# Designing a nanobody against a bacterial killer suppression protein

Target, killer suppression protein: MEVLFATRKLQRRLNSMAELRKAYGDPMARKIALRLQQMSAARHLGDLRNLPGRWHELTGDLQDCLACDLAGPYRLIFRPTEESPPRSAGGGLDWSAVDSVTVTDIDDYH

Starting nanobody (numbered sequentially along the chain): QVQLQESGGGLVQAGGSLRLSCAASGRTSSINNVGWFRQAPGKEREFVATVGWLGDIPVYADFVKGRFTLSRDNAKNMVYLQMNSLKPEDTAVYYCGAGPGIVFSRSSEGYDYWGQGTQVTVSS

Predicted structure:
Amino acid sequence: MEVLFATRKLQRRLNSMAELRKAYGDPMARKIALRLQQMSAARHLGDLRNLPGRWHELTGDLQDCLACDLAGPYRLIFRPTEESPPRSAGGGLDWSAVDSVTVTDIDDYH
Amino acid sequence: QVQLQESGGGLVQAGGSLRLSCAASGRTSSINNVGWFRQAPGKEREFVATVGWLGDIPVYADFVKGRFTLSRDNAKNMVYLQMNSLKPEDTAVYYCGAGPGIVFSRSSEGYDYWGQGTQVTVSS
């Protein structure tokens, strides 16, 4: 599926292995690269649900955002690129209908 | 500064197999994705398959899924395309491309370096 980045600065940092290693060190860089490749290889969010990485929706201030695990306490934050993304009957995102995402942040649980 | 060289093309009968190889040399630290494309006479260059240098996640075009298998040998900087159950429609020049992005590209525009191509001809 299509994987975009919220800013050019974020794109330059995350879509380059050299920049990832420089910013985060080798173990974290490899994990970020793996997650980005899983996302880009998927047809839609539905393909990610059962992969390693604890892919899940967020709540509260991050409503309609998603996260997956990185190394240690860090997670990759992203959202559907469409501002009004398709909904399931239960009110959450329709994962099989989301085929473009925008990476917004790397966050820690601390 | 990155050099790519394809090999393994040739003439085979329909239903036959070939293994294509892509050897990368030079400043390979500047590439992350290696992909295969093909071009038949009178057609545009078409995505076949790609794999990330650090990941084990191959991506295939829908038309080749199940017949072709990507693999890699990191010690030799090699990417292989095992092509089985070949059809006359698979006749093309096959190109190896390499690019700097981590996110996979299915477009030739996402790749900065190209090999010279290897001819695959499948006779009926």

All structures and binding outcomes here were computed, and none was measured.

## 1. F104Y+R106L

F104Y+R106L, both in the binder's CDR3, made a far poorer predicted binder than the starting design, which stayed the reference. Y104 kept the phenylalanine's contacts with target Q37, S40 and A41. Leucine, however, could not replace R106's hydrogen bond to the target S40 backbone, and binder I102 lost its backbone hydrogen bond to target Q37. These losses may have outweighed new packing by binder W53.

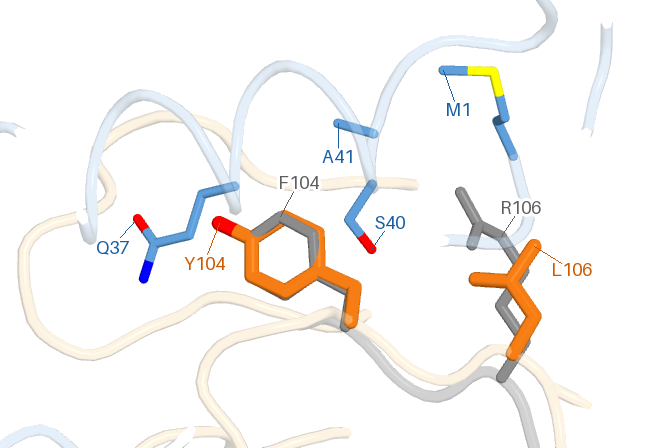
F104Y+R106L beside target Q37, S40 and A41, with old side chains gray, new ones orange and target residues blue. Here and below, any dashes link polar atoms that lie close in one sampled model; only those that persist from model to model count as bonds in the text.

## 2. V59I+R106S

With V59I+R106S, predicted affinity fell sharply. In CDR2, I59 lay against target A41 as valine had. The short S106 had no steady contact, and the bond from binder I102 to target Q37 vanished again, suggesting that arginine helped seat CDR3 in the starting design.

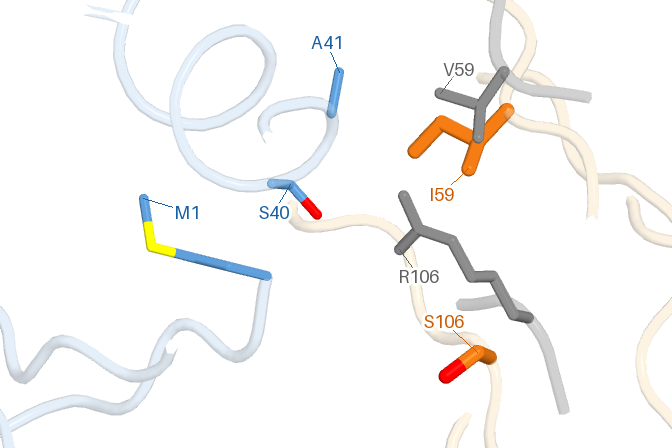
V59I+R106S near target M1, S40 and A41.

## 3. G55T+V103L

G55T+V103L was predicted to boost binding and became the reference. Where glycine had only grazed target Q37, T55 in CDR2 hydrogen-bonded to it and packed against both Q37 and L34. In CDR3, L103 kept valine's contacts with target strand residues V3 and F5 and its backbone bond to N15, while trading packing on N15 for the helix residue L36. Either edit could have helped, and the gain came even though binder R106 lost its bond to target S40.

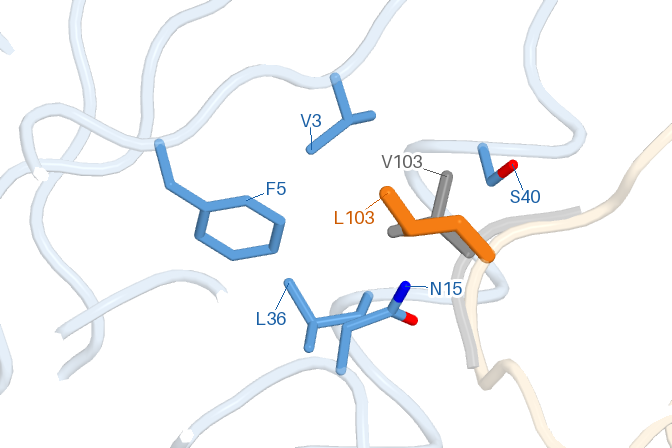
V103L among target V3, F5, N15, L36 and S40.

## 4. T55G+F104I

T55G+F104I was less likely to bind, by the model, and was dropped. I104 preserved phenylalanine's contacts with target Q37, S40 and A41. Glycine gave up threonine's hydrogen bond and packing, the likelier cause of the decline, and the return of binder R106's bond did not compensate.

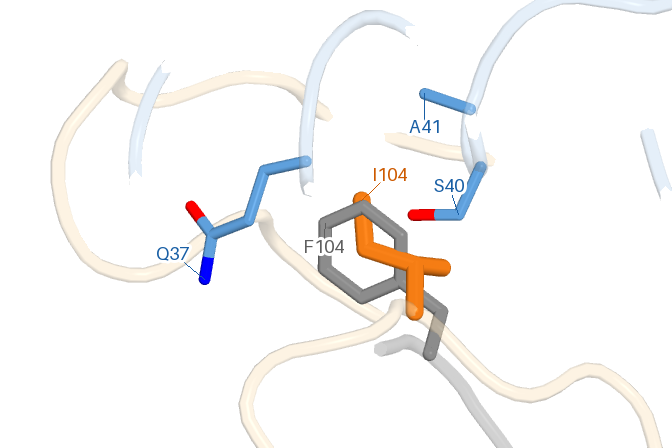
F104I against target Q37, S40 and A41.

## 5. G52T+I102F

Predicted affinity fell steeply with G52T+I102F, and the model could not place the binder confidently. In the reference, G52 only brushed target Q37, but I102 nestled among target N15, S16, M17, L20, A33, L36 and Q37. A rigid ring may have been too bulky there, though the two edits could not be separated.

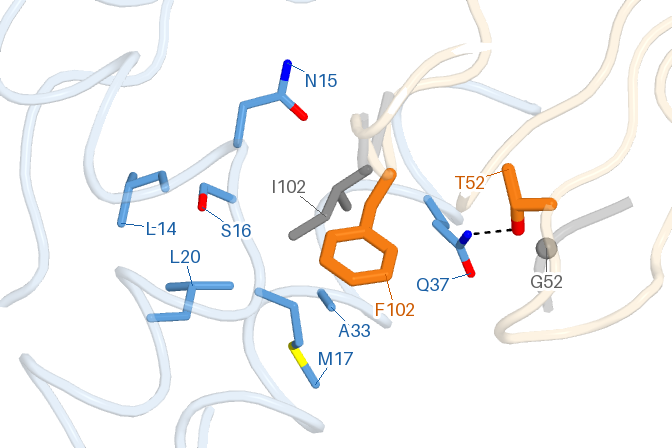
I102F+G52T with target N15, M17, L20, A33 and Q37.

## 6. V59F+L103M

V59F+L103M was a much poorer predicted binder. F59 found no partner beyond target A41. M103 kept target V3, L36 and the backbone bond to N15, but exchanged F5 for S40. Branched leucine may have fitted this hydrophobic patch better than flexible methionine, or the ring at 59 may have been too large.

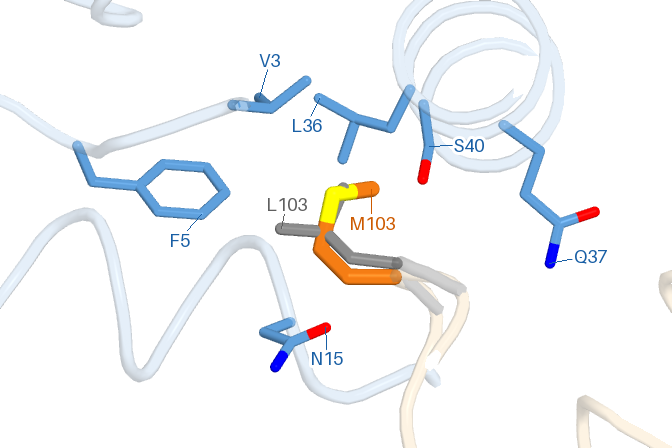
L103M near target V3, F5, L36 and S40.

## 7. L54W+T55H+I102H+F104M

L54W+T55H+I102H+F104M left the design far less likely to bind, by the model, with no reliable pose. Four contacting residues changed at once, including L54, which had rested on target M17. Polar histidine plausibly suited the largely hydrophobic surroundings of binder position 102 poorly, but no single edit could be blamed.

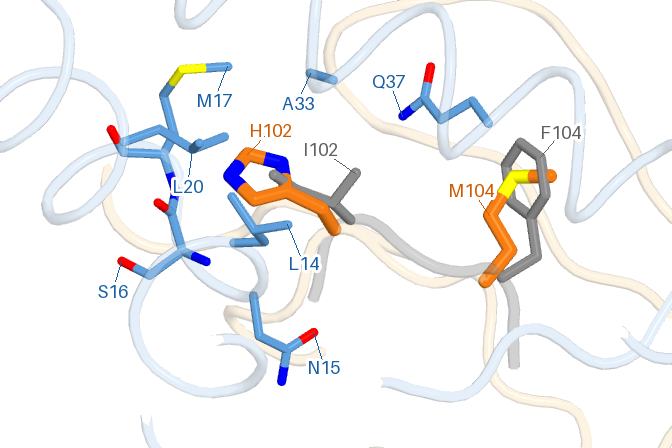
I102H+F104M with target N15, M17, A33 and Q37.

## 8. N32F+T55S

N32F+T55S was predicted to diminish binding greatly. In CDR1, F32 packed against target M17, A33 and Q37, where asparagine had made little contact. S55 kept the hydrogen bond to target Q37 but, lacking threonine's methyl group, lost L34. That loss or an awkward fit of the ring may have cost more than the added contacts gave.

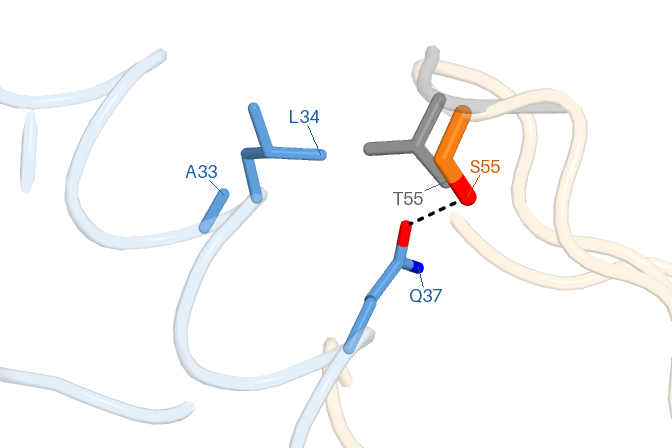
T55S beside target A33, L34 and Q37.

## 9. N33T+G101Q+I102T+F104W

N33T+G101Q+I102T+F104W sent predicted affinity far down and yielded no trustworthy pose. Binder N33 and G101 had been marginal to the interface, whereas I102 and F104 had gripped the target helix around Q37. Making one anchor smaller and more polar while enlarging the other may have spoiled the fit of CDR3.

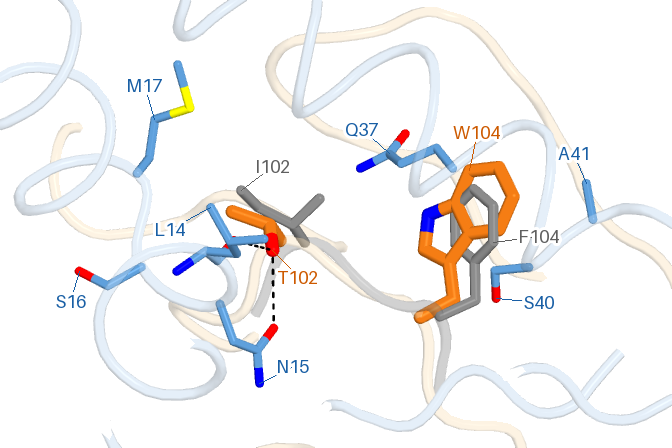
I102T+F104W with target N15, M17, Q37, S40 and A41.

## 10. G101Y+I102T

G101Y+I102T also gave a far poorer predicted binder. Y101 gained packing on target N15, and T102 added hydrogen bonds to N15 and the L14 backbone. Yet threonine lost isoleucine's packing against target S16, M17, L20 and Q37. The extra polar bonds apparently could not replace nonpolar bulk, although tyrosine may have shared the blame.

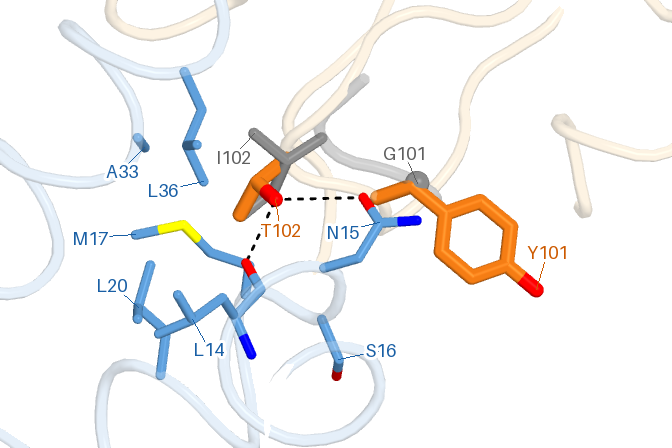
I102T+G101Y near target L14, N15, M17 and L20.

## 11. L54K+V59I+G101N+L103E

By the model, L54K+V59I+G101N+L103E was much less likely to bind, and its placement was uncertain. Two leucines became charged: L54 had met target M17, and L103 had met target V3, F5 and L36. Burying charges against such nonpolar partners is costly, which offered a plausible explanation.

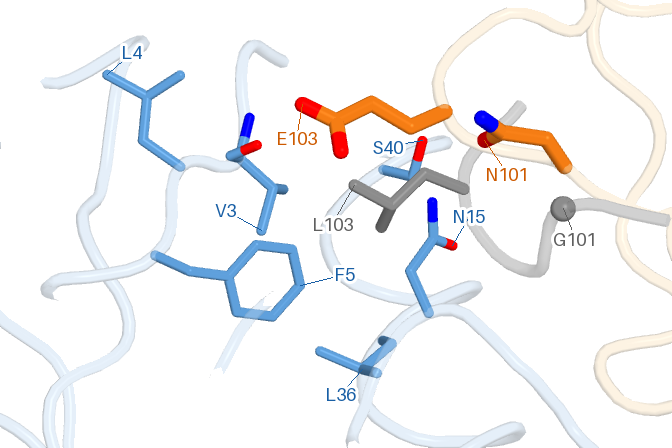
L103E+G101N laid onto the reference pose, with target V3, F5, N15 and L36.

## 12. G99A+P100H

Predicted affinity rose with G99A+P100H, and both edits were carried forward. CDR3 position 99 had no steady target contact before or after, and position 100 still only skimmed target N15. Elsewhere, binder N32 gained a backbone hydrogen bond to target Q37, while binder L54 left target M17. Direct contacts did not explain the gain, which may have reflected a change in loop shape.

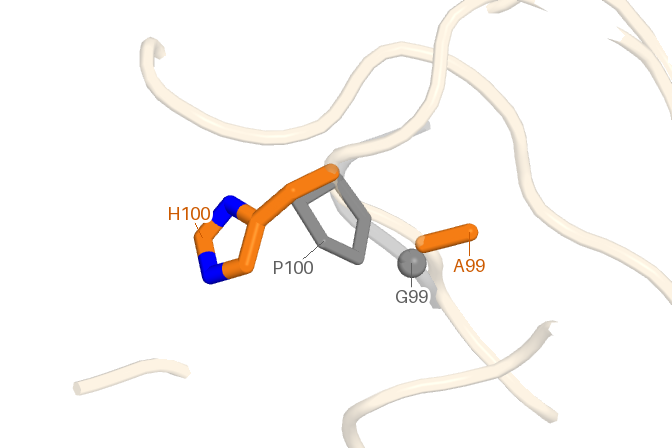
P100H+G99A, with no target residue close enough to be drawn.

## 13. L103F+F104Y

L103F+F104Y was predicted to weaken binding severely. F103 still reached target V3, F5 and L36 and added S40, but lost the backbone hydrogen bond to N15. Y104 gained a bond to the target S40 backbone while letting go of Q37, and binder I102 slipped off target L36. The larger side chains may have pushed CDR3 out of position.

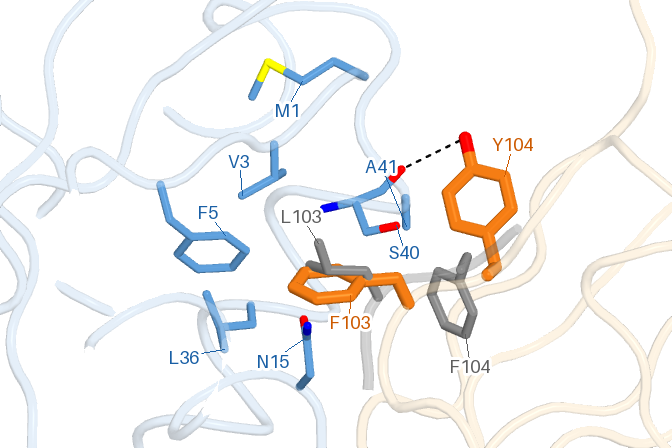
L103F+F104Y with target V3, F5, N15, L36, S40 and A41.

## 14. T55L+P58W

The CDR2 pair T55L+P58W produced a large fall in predicted affinity. L55 extended its packing to target A33 but had no hydroxyl for the bond to Q37, and binder N32 lost its bond to Q37 too. W58 made no lasting contact where proline had grazed target A41. The missing bonds, or removal of a loop-stiffening proline, could have been responsible.

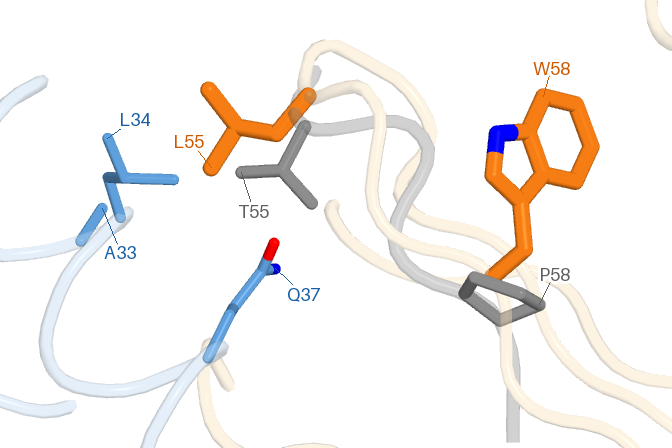
T55L+P58W near target A33, L34 and Q37.

## 15. G52S+W53T+G101S+F104I

G52S+W53T+G101S+F104I was a better predicted binder and became the reference. Two glycines that had scarcely met the target became hydrogen-bonding serines, S52 to target Q37 and S101 to target N15. Position 53 had no steady contact either way. I104 held target Q37 and S40 but released A41. Binder L54 regained target M17, while binder N32 lost its bond to Q37 and I102 its contact with target L20. The serines probably helped by adding bonds with little bulk, though no edit was tested alone.

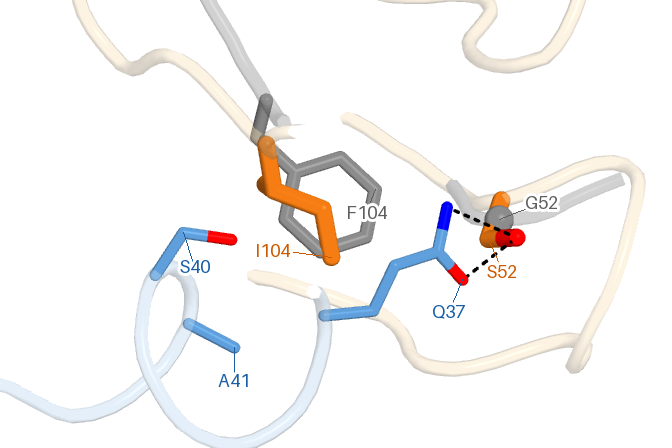
F104I+G52S with target Q37, S40 and A41.

## 16. T55G+H100P+S101G+I104V

T55G+H100P+S101G+I104V was far less likely to bind, by the model, and was not kept. G55 bonded to target Q37 through its backbone but lost L34, and G101 gave up the bond to target N15. V104 kept isoleucine's contacts and added target A41, while position 100 had no steady contact in either form. The lost side chains at 55 and 101 were plausible causes, as was altered loop shape.

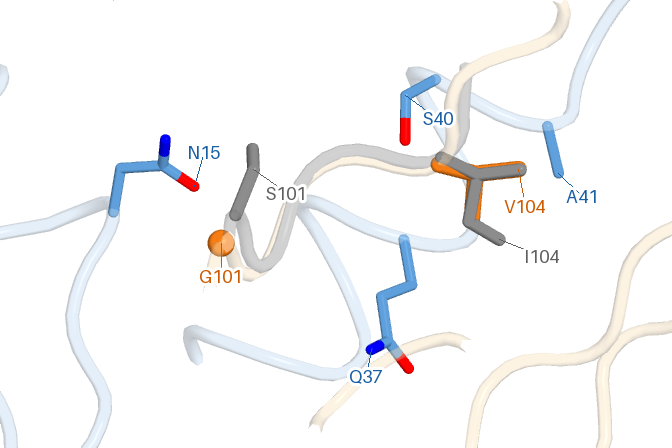
I104V+S101G with target N15, Q37, S40 and A41.

## The final design

The best design came from trial 15 and carried G52S+W53T+G55T+G99A+P100H+G101S+V103L+F104I. It was a far better predicted binder than the start, with a confidently modelled interface.

Final sequence: QVQLQESGGGLVQAGGSLRLSCAASGRTSSINNVGWFRQAPGKEREFVATVSTLTDIPVYADFVKGRFTLSRDNAKNMVYLQMNSLKPEDTAVYYCGAAHSILISRSSEGYDYWGQGTQVTVSS

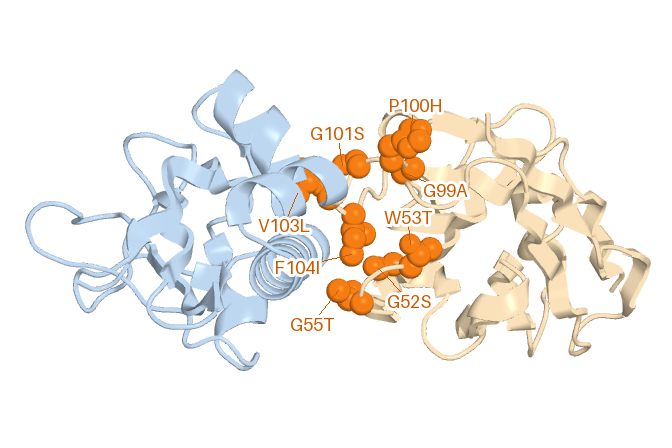
The final complex, with the target pale blue, the binder pale orange and side chains that differ from the start as orange spheres.

## What the target wants

The predictions favored a compact hydrophobic run in CDR3, with backbone hydrogen bonds to target N15, Q37 and S40. Binder I102 sat among target M17, A33 and L36, L103 covered target V3, F5 and L36, and isoleucine or phenylalanine at 104 lay against target Q37 and S40.

Around that core they favored small hydroxyl side chains: binder S52 and T55 for target Q37, and S101 for target N15, with T55 also packing on target L34. Binder L54, I57 and V59 supplied nonpolar contacts with target M17, Q38 and A41 respectively, and R106 reached the target backbone at S40 and A41. A99 and H100 were worth keeping together despite their lack of direct grip.

The predictions disfavored designs with rings or polar side chains at binder 102, aromatic, charged or methionine replacements at 103, tyrosine at 104, or loss of T55 or R106. Since every trial combined edits, these preferences remained inferences about individual positions.